# Mutations in an antibody Fv modelled against a DUF4031 domain-containing protein

The target is a DUF4031 domain-containing protein from Actinomycetota.

Target sequence: MIYVDSPVWPAHGRLWAHLVSDTSLAELHIFAELLGAPRRGFDRDHYDIPSERVPVAIWLGAQATTSRHIARMLRAAGLRRPKHLTTPRPDLPVFLG

Starting Fv, with the heavy and light chains each numbered sequentially: VH: EVKLEESGGGLVQPGGSMKLSCATSGFTFSNYIMDWVRQSPEKGLEWVAEIYPKSNGGATYYAESVKGRFTISRDDSKRRVYLQMNTLRAEDTGIYYCTGGDVYYDYAQYWGQGTLVTVSA VL: DVVMTQTPLSLPVSLGNQASISCRSSQSLDDEFTGRGFHWYLQKPGQSPKLLIYKISNRYSGVPDRFSGSGSGTDFTLKISRVEAEDLGVYFCSQASEETDTFGSGTKLEIK

Predicted starting complex, target first:
């Protein structure tokens, strides 16, 4: 299942949301391609997507949920990649369009 | 108009049981995360339990102080949330609020008026 | 559990003056998923709590622009630029971590 939270994270003059899969990174990458989210927007266990793309993600079948529930689901599925175990976060993505 | 109305509170002895109910209207209940929050003079506001919509797997979460004793449930056809409270203790005394928020939000958007639960010998 | 400590517990203020309420968390709330799960509620006399500021700095619908929220890490602040009589009551901060929700002890705003 693909999940998306509320677009409340400010960066680069925009608001951003997290897009995740509770199943696999492969499912997430396929969904992100359908959504048009660039691969550089991928950060260990999620994509960052801008607020204007959140309704499109939901239309494509993503389920709206809380950031807290996303963190709980990723941990339970063993998909959580904490920041302290990885390289610094890349720049936020530029969407085509 | 959004309405949340708690009922089922009252006086109960330690070790007893009680079931609270929350009737809701004015929003799409099936999309809402529902919580119980209690308030007492000694502890202030305490989160008690939370239940997610079916679209989120119907997940439930409990405060450590009530885990194993309390059960949150929902009936989407009736637009109701319930709190079954077993093995009640004096420290469970307080005003119990039903709260709701859209799945996008991790905050209590709507609050009921509360129902008083008194656990006393 | 994340402990939320509010100061002051009681805040007498003259109408028209600024009020400032602090909330400190026992753990940093700078998590990449849940670090925006900090909110302010107002409980007016005889009423249940109502949402005031969500996700640190966003005013809920119908909340006047004299209310502002700010903060990061462990330190958060609610400011009221010009206190009006309708602002009286008890203000609560809250956080939503991965495991639990917790609330501050409350700050009672009252007329001096």
């Amino acid at each position: 299942m693909i999940y998306v939270d509320s677009p409340v994270w400010p960066a680069h003059g925009r608001l951003w949301a997290h897009l995740v899969s509770d199943t696999s990174l492969a499912e997430l990458h396929i969904f992100a391609e359908l959504l048009g989210a660039p691969r550089r927007g991928f950060d260990r266990d999620h994509y960052d997507i801008p607020s204007e793309r959140v309704p499109v993600a939901i239309w494509l079948g993503a389920q709206a949920t809380t950031s807290r529930h996303i963190a709980r689901m990723l941990r339970a599925a063993g998909l959580r990649r904490p920041k302290h175990l990885t390289t610094p976060r890349p720049d936020l993505p530029v969407f085509l369009g | 108009e959004v309405k949340l109305e708690e009922s089922g509170g009252g006086l109960v002895q330690p070790g007893g049981s009680m079931k609270l109910s929350c009737a809701t209207s004015g929003f799409t209940f099936s999309n809402y995360i529902m919580d119980w929050v209690r308030q007492s003079p000694e502890k202030g506001l305490e989160w008690v339990a939370e239940i997610y919509p079916k679209s989120n797997g119907g997940a439930t979460y409990y405060a450590e102080s009530v885990k194993g004793r309390f059960t949150i449930s929902r009936d989407d056809s009736k637009r109701r949330v319930y709190l079954q409270m077993n093995t009640l203790r004096a420290e469970d005394t307080g005003i119990y609020y039903c709260t709701g928020g859209d799945v996008y939000y991790d905050y209590a958007q709507y609050w009921g008026q509360g129902t008083l639960v008194t656990v006393s010998a | 559990d994340v402990v939320m400590t509010q100061t002051p517990l009681s805040l007498p203020v003259s109408l028209g003056n600024q009020a400032s309420i602090s909330c400190r968390s026992s753990q940093s709330l700078d998590d990449e998923f849940t670090g925006r799960g900090f909110h302010w509620y107002l409980q007016k006399p005889g009423q249940s709590p109502k949402l005031l500021i969500y996700k640190i700095s966003n005013r809920y619908s119908g909340v006047p622009d004299r209310f502002s929220g700010s903060g990061s890490g462990t330190d958060f602040t609610l400011k009221i630029s010009r206190v009006e009589a309708e602002d009286l009551g008890v203000y609560f901060c809250s956080q939503a971590s991965e495991e639990t929700d917790t609330f501050g002890s409350g700050t009672k705003l009252e007329i001096k």

All structures and effects on binding are computed predictions, presumably reasonable but not measured.

## Light aspartate 101 to threonine

Light Asp101, in CDR-L3, forms a salt bridge with target Arg68. Its mutation to threonine is expected to enhance affinity, and this variant becomes the current lead. Thr101 hydrogen-bonds to Arg68, as does the backbone of light Thr100, while the light Glu99 backbone releases target Arg72. Neutral hydrogen bonds may suit Arg68 better here than the charge pair, although a new bond from heavy Ser55 to target Gln63 could also contribute.

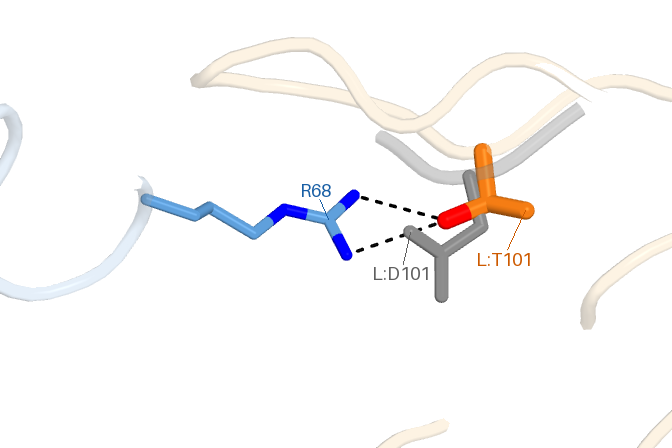
Light aspartate 101 to threonine beside target Arg68, with the old side chain gray, the new one orange and target residues blue. Here and below, any dashes link polar atoms that lie close in one sampled model; some don't hold up in repeat predictions, and the text doesn't count them.

## Light lysine 55 to asparagine

Light Lys55, in CDR-L2, has no persistent contact with the target. With asparagine in its place, computed binding goes up, and the mutation is kept. Asn55 rests against target Val8. The gain may come from this contact or from removing a positive charge near an arginine-rich site.

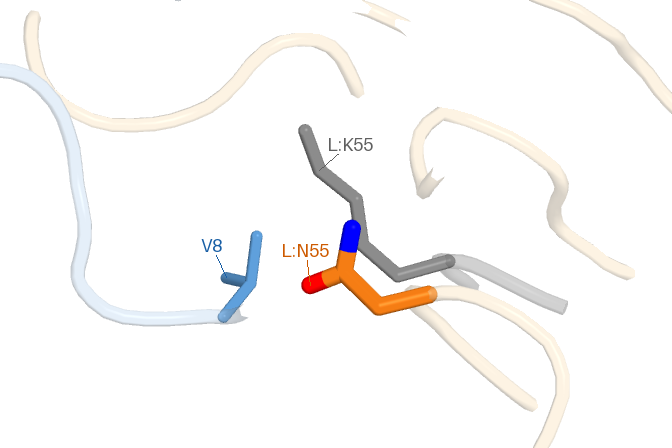
Light lysine 55 to asparagine, with target Val8.

## Light phenylalanine 33 to proline

Light Phe33, in CDR-L1, sits among target His18, His46, Ser67, Ile70, Ala71, Leu74 and Arg80, and its backbone hydrogen-bonds to Ser67. Proline is expected to reduce affinity greatly and is not retained. It touches only Ser67, and neighbouring light Glu32 loses its bonds to target His18 and Arg44. Proline probably both empties the pocket and distorts the loop.

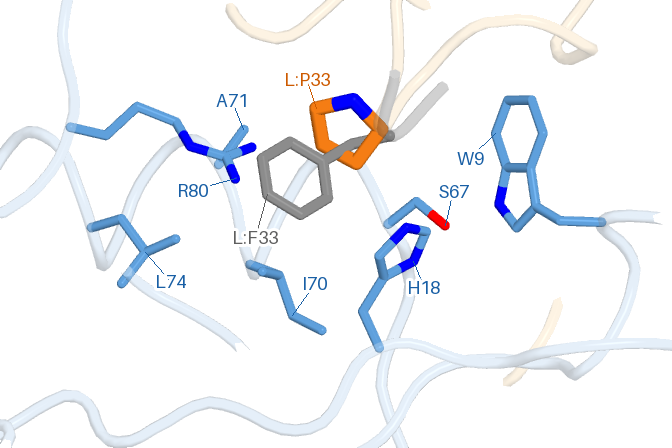
Light phenylalanine 33 to proline, with target His18, Ser67, Ile70, Leu74 and Arg80.

## Light phenylalanine 33 to tyrosine

This variant adds a hydroxyl to the same pocket-filling ring. Computed binding is essentially unchanged, so the current lead keeps phenylalanine. Tyr33 preserves most of the packing and hydrogen-bonds to target Asp45 and His46. These bonds may only repay the cost of stripping water from the hydroxyl.

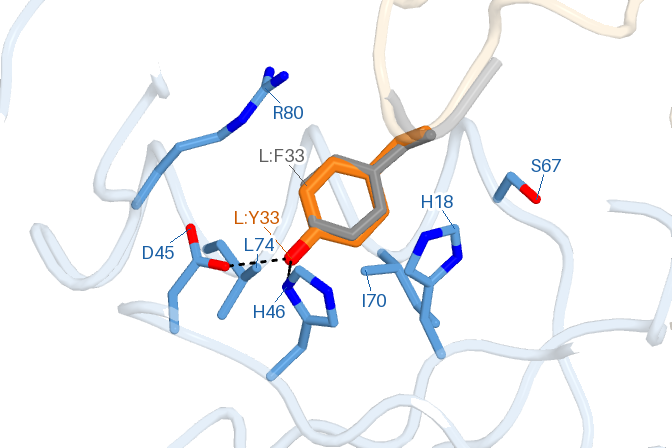
Light phenylalanine 33 to tyrosine, with target His18, Asp45, His46 and Ile70.

## Light threonine 34 to valine

Light Thr34, in CDR-L1, lies against target Arg68. Computed binding goes down with valine, and threonine stays. Val34 touches target Ser67 and Arg68, while light Glu32 loses its packing against target Arg80. Because valine is nearly the same shape as threonine, the result suggests that the hydroxyl's polarity is useful.

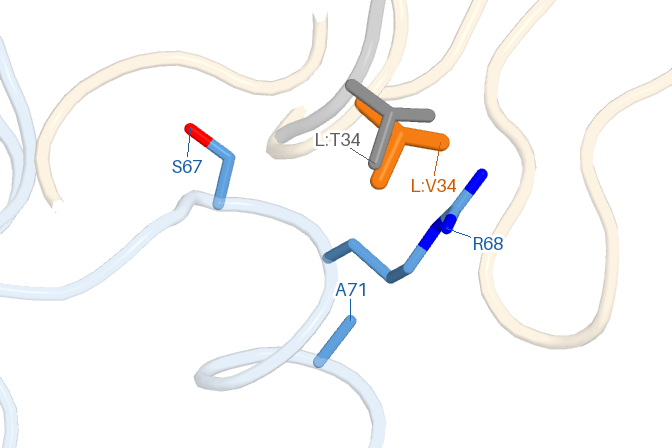
Light threonine 34 to valine, with target Ser67, Arg68 and Ala71.

## Light threonine 34 to arginine

Here the threonine beside target Arg68 gives way to a long, positive side chain. The mutation is expected to reduce affinity sharply and is discarded. Arg34 only grazes target Trp9, and light Arg36 loses its contact with Trp9 and its hydrogen bond to the target Val8 backbone. Bulk and repulsion from Arg68 are both plausible causes.

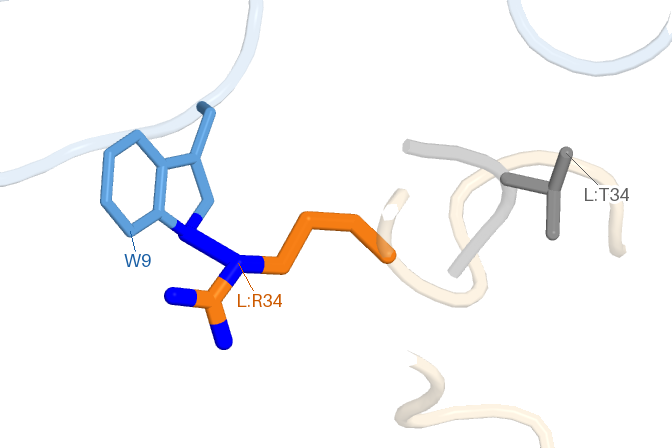
Light threonine 34 to arginine near target Trp9, with the earlier binder superimposed on the new pose.

## Light arginine 36 to lysine and glycine 37 to serine

In CDR-L1, light Arg36 contacts target Val8 and Trp9 and hydrogen-bonds to the Val8 backbone, whereas light Gly37 has no lasting target partner. Together, the mutations to lysine and serine are expected to enhance affinity, and both enter the current lead. Lys36 keeps the packing without the hydrogen bond, and Ser37 makes no stable contact. The contacts do not explain the gain, and neither mutation can be credited alone.

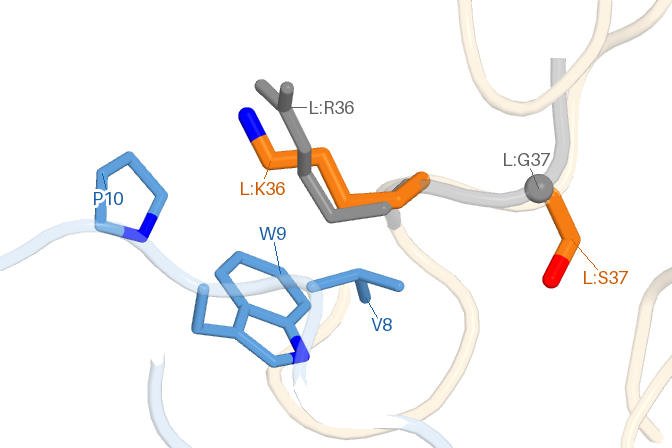
Light arginine 36 to lysine and glycine 37 to serine, with target Val8, Trp9 and Pro10.

## Light threonine 34 to isoleucine

In the current lead, light Thr34 touches target Ser67 and Arg68. With isoleucine, computed binding goes down steeply, and the variant is dropped. Ile34 retains only Arg68, and backbone hydrogen bonds from light Glu32 to target His18 and from heavy Tyr104 to target Ser6 disappear. Taken with valine and arginine, this suggests a position suited to a small, polar residue.

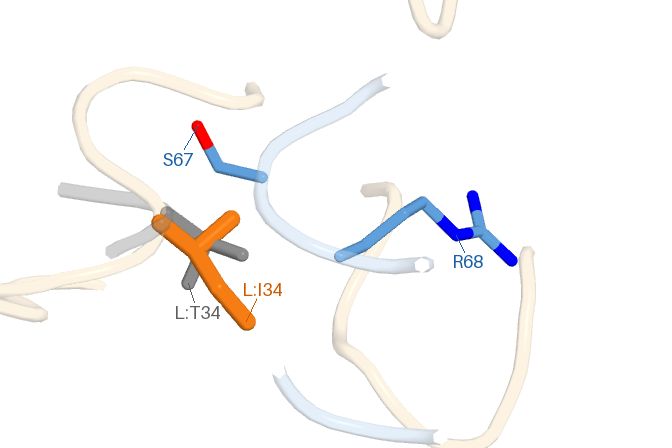
Light threonine 34 to isoleucine, with target Ser67 and Arg68.

## Light phenylalanine 33 to leucine

Leucine replaces the light Phe33 ring in the pocket lined by target His18, His46, Ile70 and Leu74. This is expected to reduce affinity greatly, so phenylalanine remains. Leu33 still meets target His18, Ile70, Ala71 and Arg80 and keeps the backbone bond to Ser67, but it no longer reaches His46 or Leu74. Hydrophobicity alone seems insufficient without the reach and flat face of a ring.

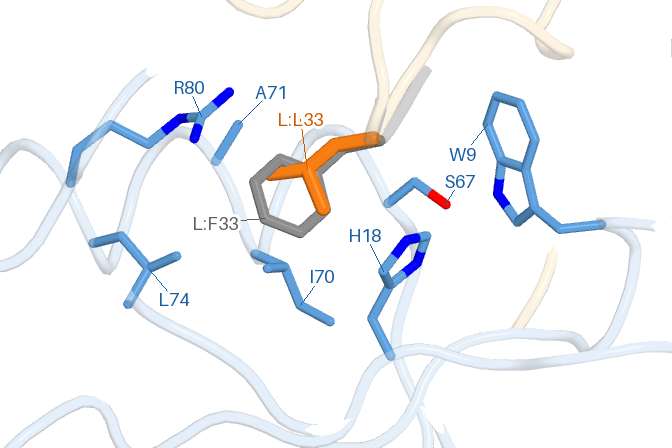
Light phenylalanine 33 to leucine, with target His18, Ile70, Ala71, Leu74 and Arg80.

## Light glutamate 32 to glutamine and threonine 101 to tryptophan

Light Glu32 forms salt bridges with target Arg44 and Arg80, close to the like-charged Asp45, and light Thr101 hydrogen-bonds to target Arg68. Computed binding goes down for the double variant, and neither mutation is kept. Gln32 retains the backbone bond to target His18 but trades the salt bridges for a hydrogen bond to Arg44. Trp101 finds no steady partner, and the backbones of light Ser97 and Thr100 release Arg68. Either set of losses could account for the decline.

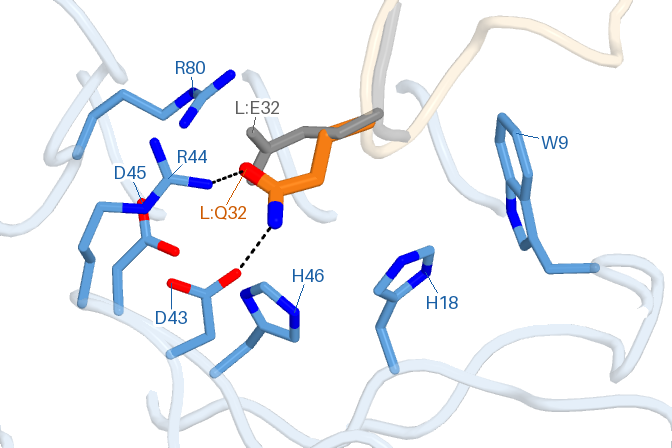
Light glutamate 32 to glutamine, with target His18, Arg44, Asp45 and Arg80.

## Heavy valine 103 to histidine

Heavy Val103, in CDR-H3, rests on target Ala64. Histidine is expected to leave affinity about the same and is not adopted. His103 also touches Ala64, although some contacts elsewhere lapse, including those of heavy Tyr104 with target Ser6 and Ile58. The position appears to tolerate a larger side chain without benefiting from it.

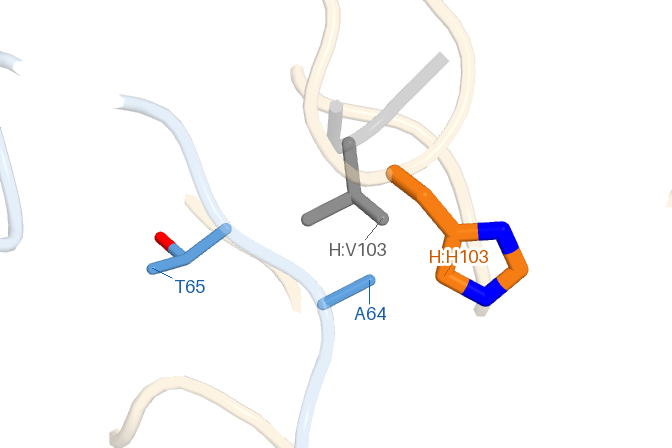
Heavy valine 103 to histidine, with target Ala64 and Thr65.

## Heavy tyrosine 52 to phenylalanine

Heavy Tyr52, in CDR-H2, lies against target Thr66 and His69 and hydrogen-bonds to Thr66. Removing its hydroxyl is expected to reduce affinity, and tyrosine is retained. Phe52 keeps only the His69 contact, and the backbone bonds from light Ser97 and Thr100 to target Arg68 are lost. The hydroxyl probably anchors the ring at Thr66.

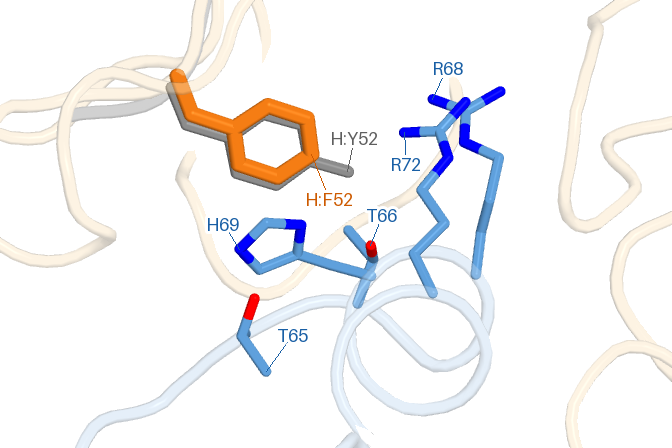
Heavy tyrosine 52 to phenylalanine, with target Thr66, Arg68 and His69.

## Heavy glutamate 50 to lysine

Heavy Glu50, in CDR-H2, only brushes target Arg68 in the current lead, though it forms salt bridges with Arg68 and Arg72 in the starting design. On reversing its charge, computed binding goes down sharply, and the variant is set aside. The complex cannot be modelled with confidence, so no new contacts can be assigned. Repulsion between lysine and these arginines is a likely cause.

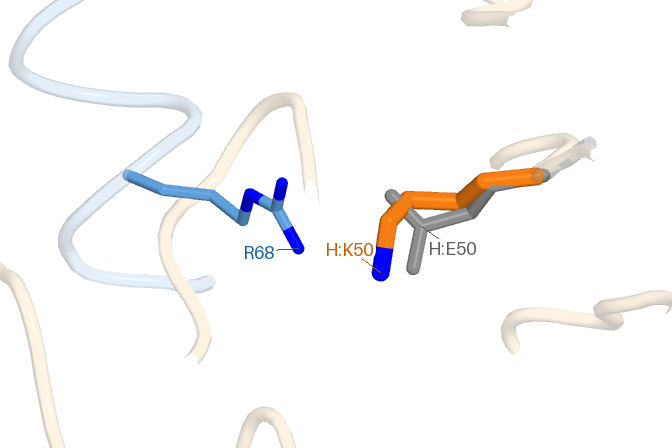
Heavy glutamate 50 to lysine near target Arg68, with the variant superimposed on the earlier design's pose.

## Heavy tyrosine 104 to phenylalanine

Heavy Tyr104, in CDR-H3, contacts target Asp5, Ser6, Ile58 and Ala64, with a backbone hydrogen bond to Ser6. Phenylalanine is expected to enhance affinity and joins the current lead. The ring keeps the same neighbours without that bond. Heavy Val103 gains a backbone-to-backbone hydrogen bond with target Thr66, and light Ala96 meets target Arg68. Unlike that of heavy Tyr52, this hydroxyl has no evident partner, so the partly hydrophobic patch may prefer a plain ring.

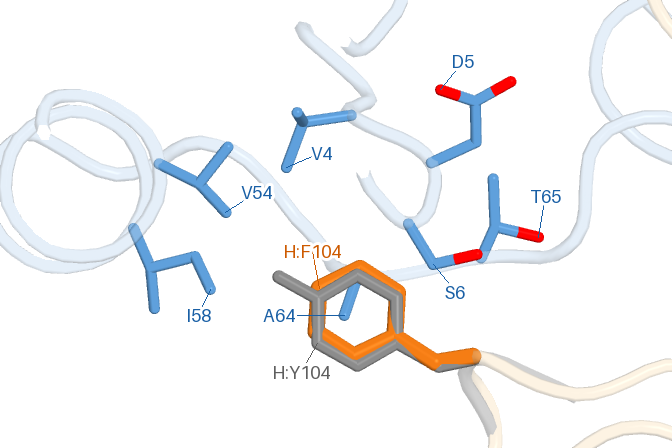
Heavy tyrosine 104 to phenylalanine, with target Asp5, Ser6, Val54, Ile58 and Ala64.

## Heavy glycine 58 to tyrosine and glutamine 109 to glutamate

Neither heavy Gly58 in CDR-H2 nor heavy Gln109 in CDR-H3 consistently touches the target. Computed binding holds about level when both are mutated, and the current lead stands. The new side chains also lack stable target contacts, which probably explains the neutral result.

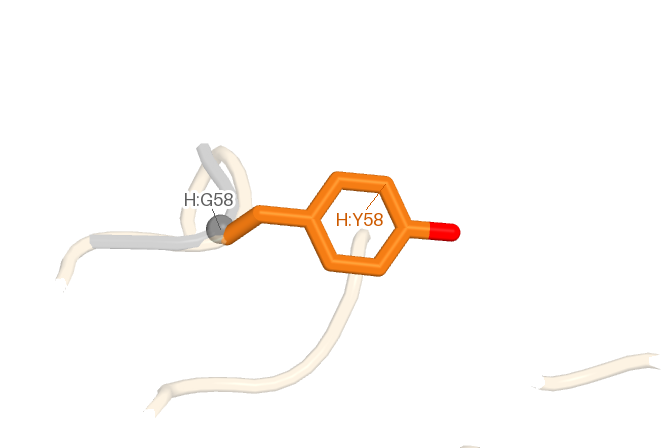
Heavy glycine 58 to tyrosine, with no target residue near enough to be drawn.

## Light phenylalanine 33 to isoleucine and alanine 96 to methionine

Light Phe33 fills its pocket as before, and light Ala96, in CDR-L3, touches target Arg68. The paired mutations are expected to reduce affinity greatly and are not carried forward. Ile33 contacts only target Ser67 and Ile70. Met96 stays against Arg68, but the backbones of light Ser97 and Thr100 lose their bonds to it. The underfilled pocket fits the other non-aromatic variants at position 33, although methionine may share responsibility.

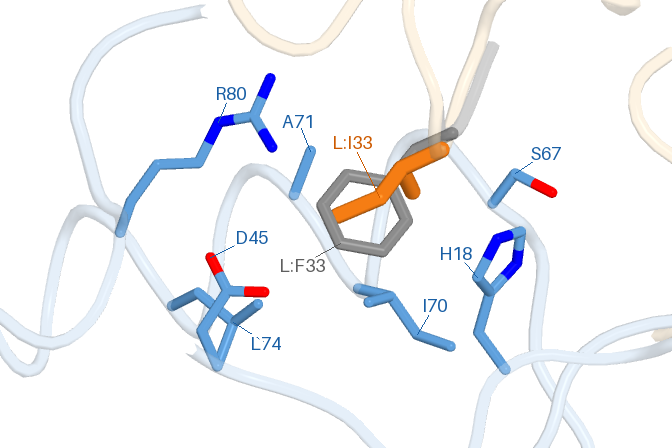
Light phenylalanine 33 to isoleucine, with target His18, Ser67, Ile70 and Leu74.

## Light phenylalanine 33 to leucine alongside heavy Phe104

Leucine again replaces light Phe33, whose pocket contacts are unchanged in the lead carrying heavy Phe104. Computed binding goes down by a wide margin, and the mutation is rejected. Leu33 touches target His18, Ala71 and Arg80 and keeps its backbone bond to Ser67, but misses His46, Ile70 and Leu74. The repeat supports the inference that this pocket needs an aromatic ring.

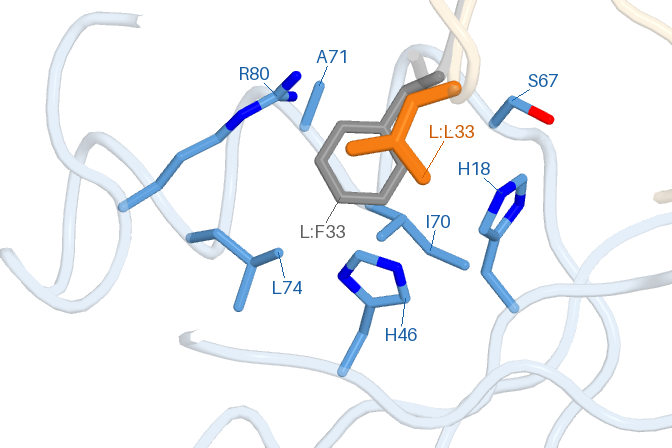
Light phenylalanine 33 to leucine, with target His18, His46, Ile70, Leu74 and Arg80.

## The final design and what the predictions favor

The best design carries light aspartate 101 to threonine, lysine 55 to asparagine, arginine 36 to lysine and glycine 37 to serine, together with heavy tyrosine 104 to phenylalanine. Its computed binding is far above that of the starting design, and its interface is modelled with confidence.

Final sequence: VH: EVKLEESGGGLVQPGGSMKLSCATSGFTFSNYIMDWVRQSPEKGLEWVAEIYPKSNGGATYYAESVKGRFTISRDDSKRRVYLQMNTLRAEDTGIYYCTGGDVFYDYAQYWGQGTLVTVSA VL: DVVMTQTPLSLPVSLGNQASISCRSSQSLDDEFTGKSFHWYLQKPGQSPKLLIYNISNRYSGVPDRFSGSGSGTDFTLKISRVEAEDLGVYFCSQASEETTTFGSGTKLEIK

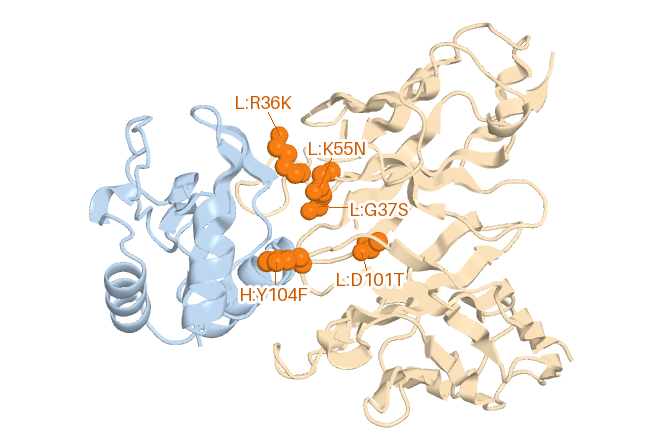
The final complex, with the target pale blue, the binder pale orange and side chains that differ from the start as orange spheres.

In the light chain, the predictions favor an aromatic ring at position 33 to fill the pocket around target His18, His46, Ile70 and Leu74, with phenylalanine and tyrosine about equal. They favor a small, polar threonine at 34 and a neutral hydrogen-bonding threonine at 101, which holds target Arg68 together with the CDR-L3 backbone. Light Asn55 and the Lys36–Ser37 pair are also favored, though their contacts explain less, and Asn55 has no steady contact in the final model.

In the heavy chain, they favor tyrosine at 52, where the hydroxyl bonds to target Thr66, and phenylalanine at 104, against target Ile58 and Ala64. Acidic side chains meet several target arginines in the final model: heavy Glu50 pairs with Arg72, light Glu32 with Arg44 and Arg80, and light Glu98, which no variant tests, with Arg75.

The predictions argue against non-aromatic residues at light 33, hydrophobic or bulky residues at light 34, loss of the hydroxyl at heavy 52, and positive charge beside target Arg68 and Arg72.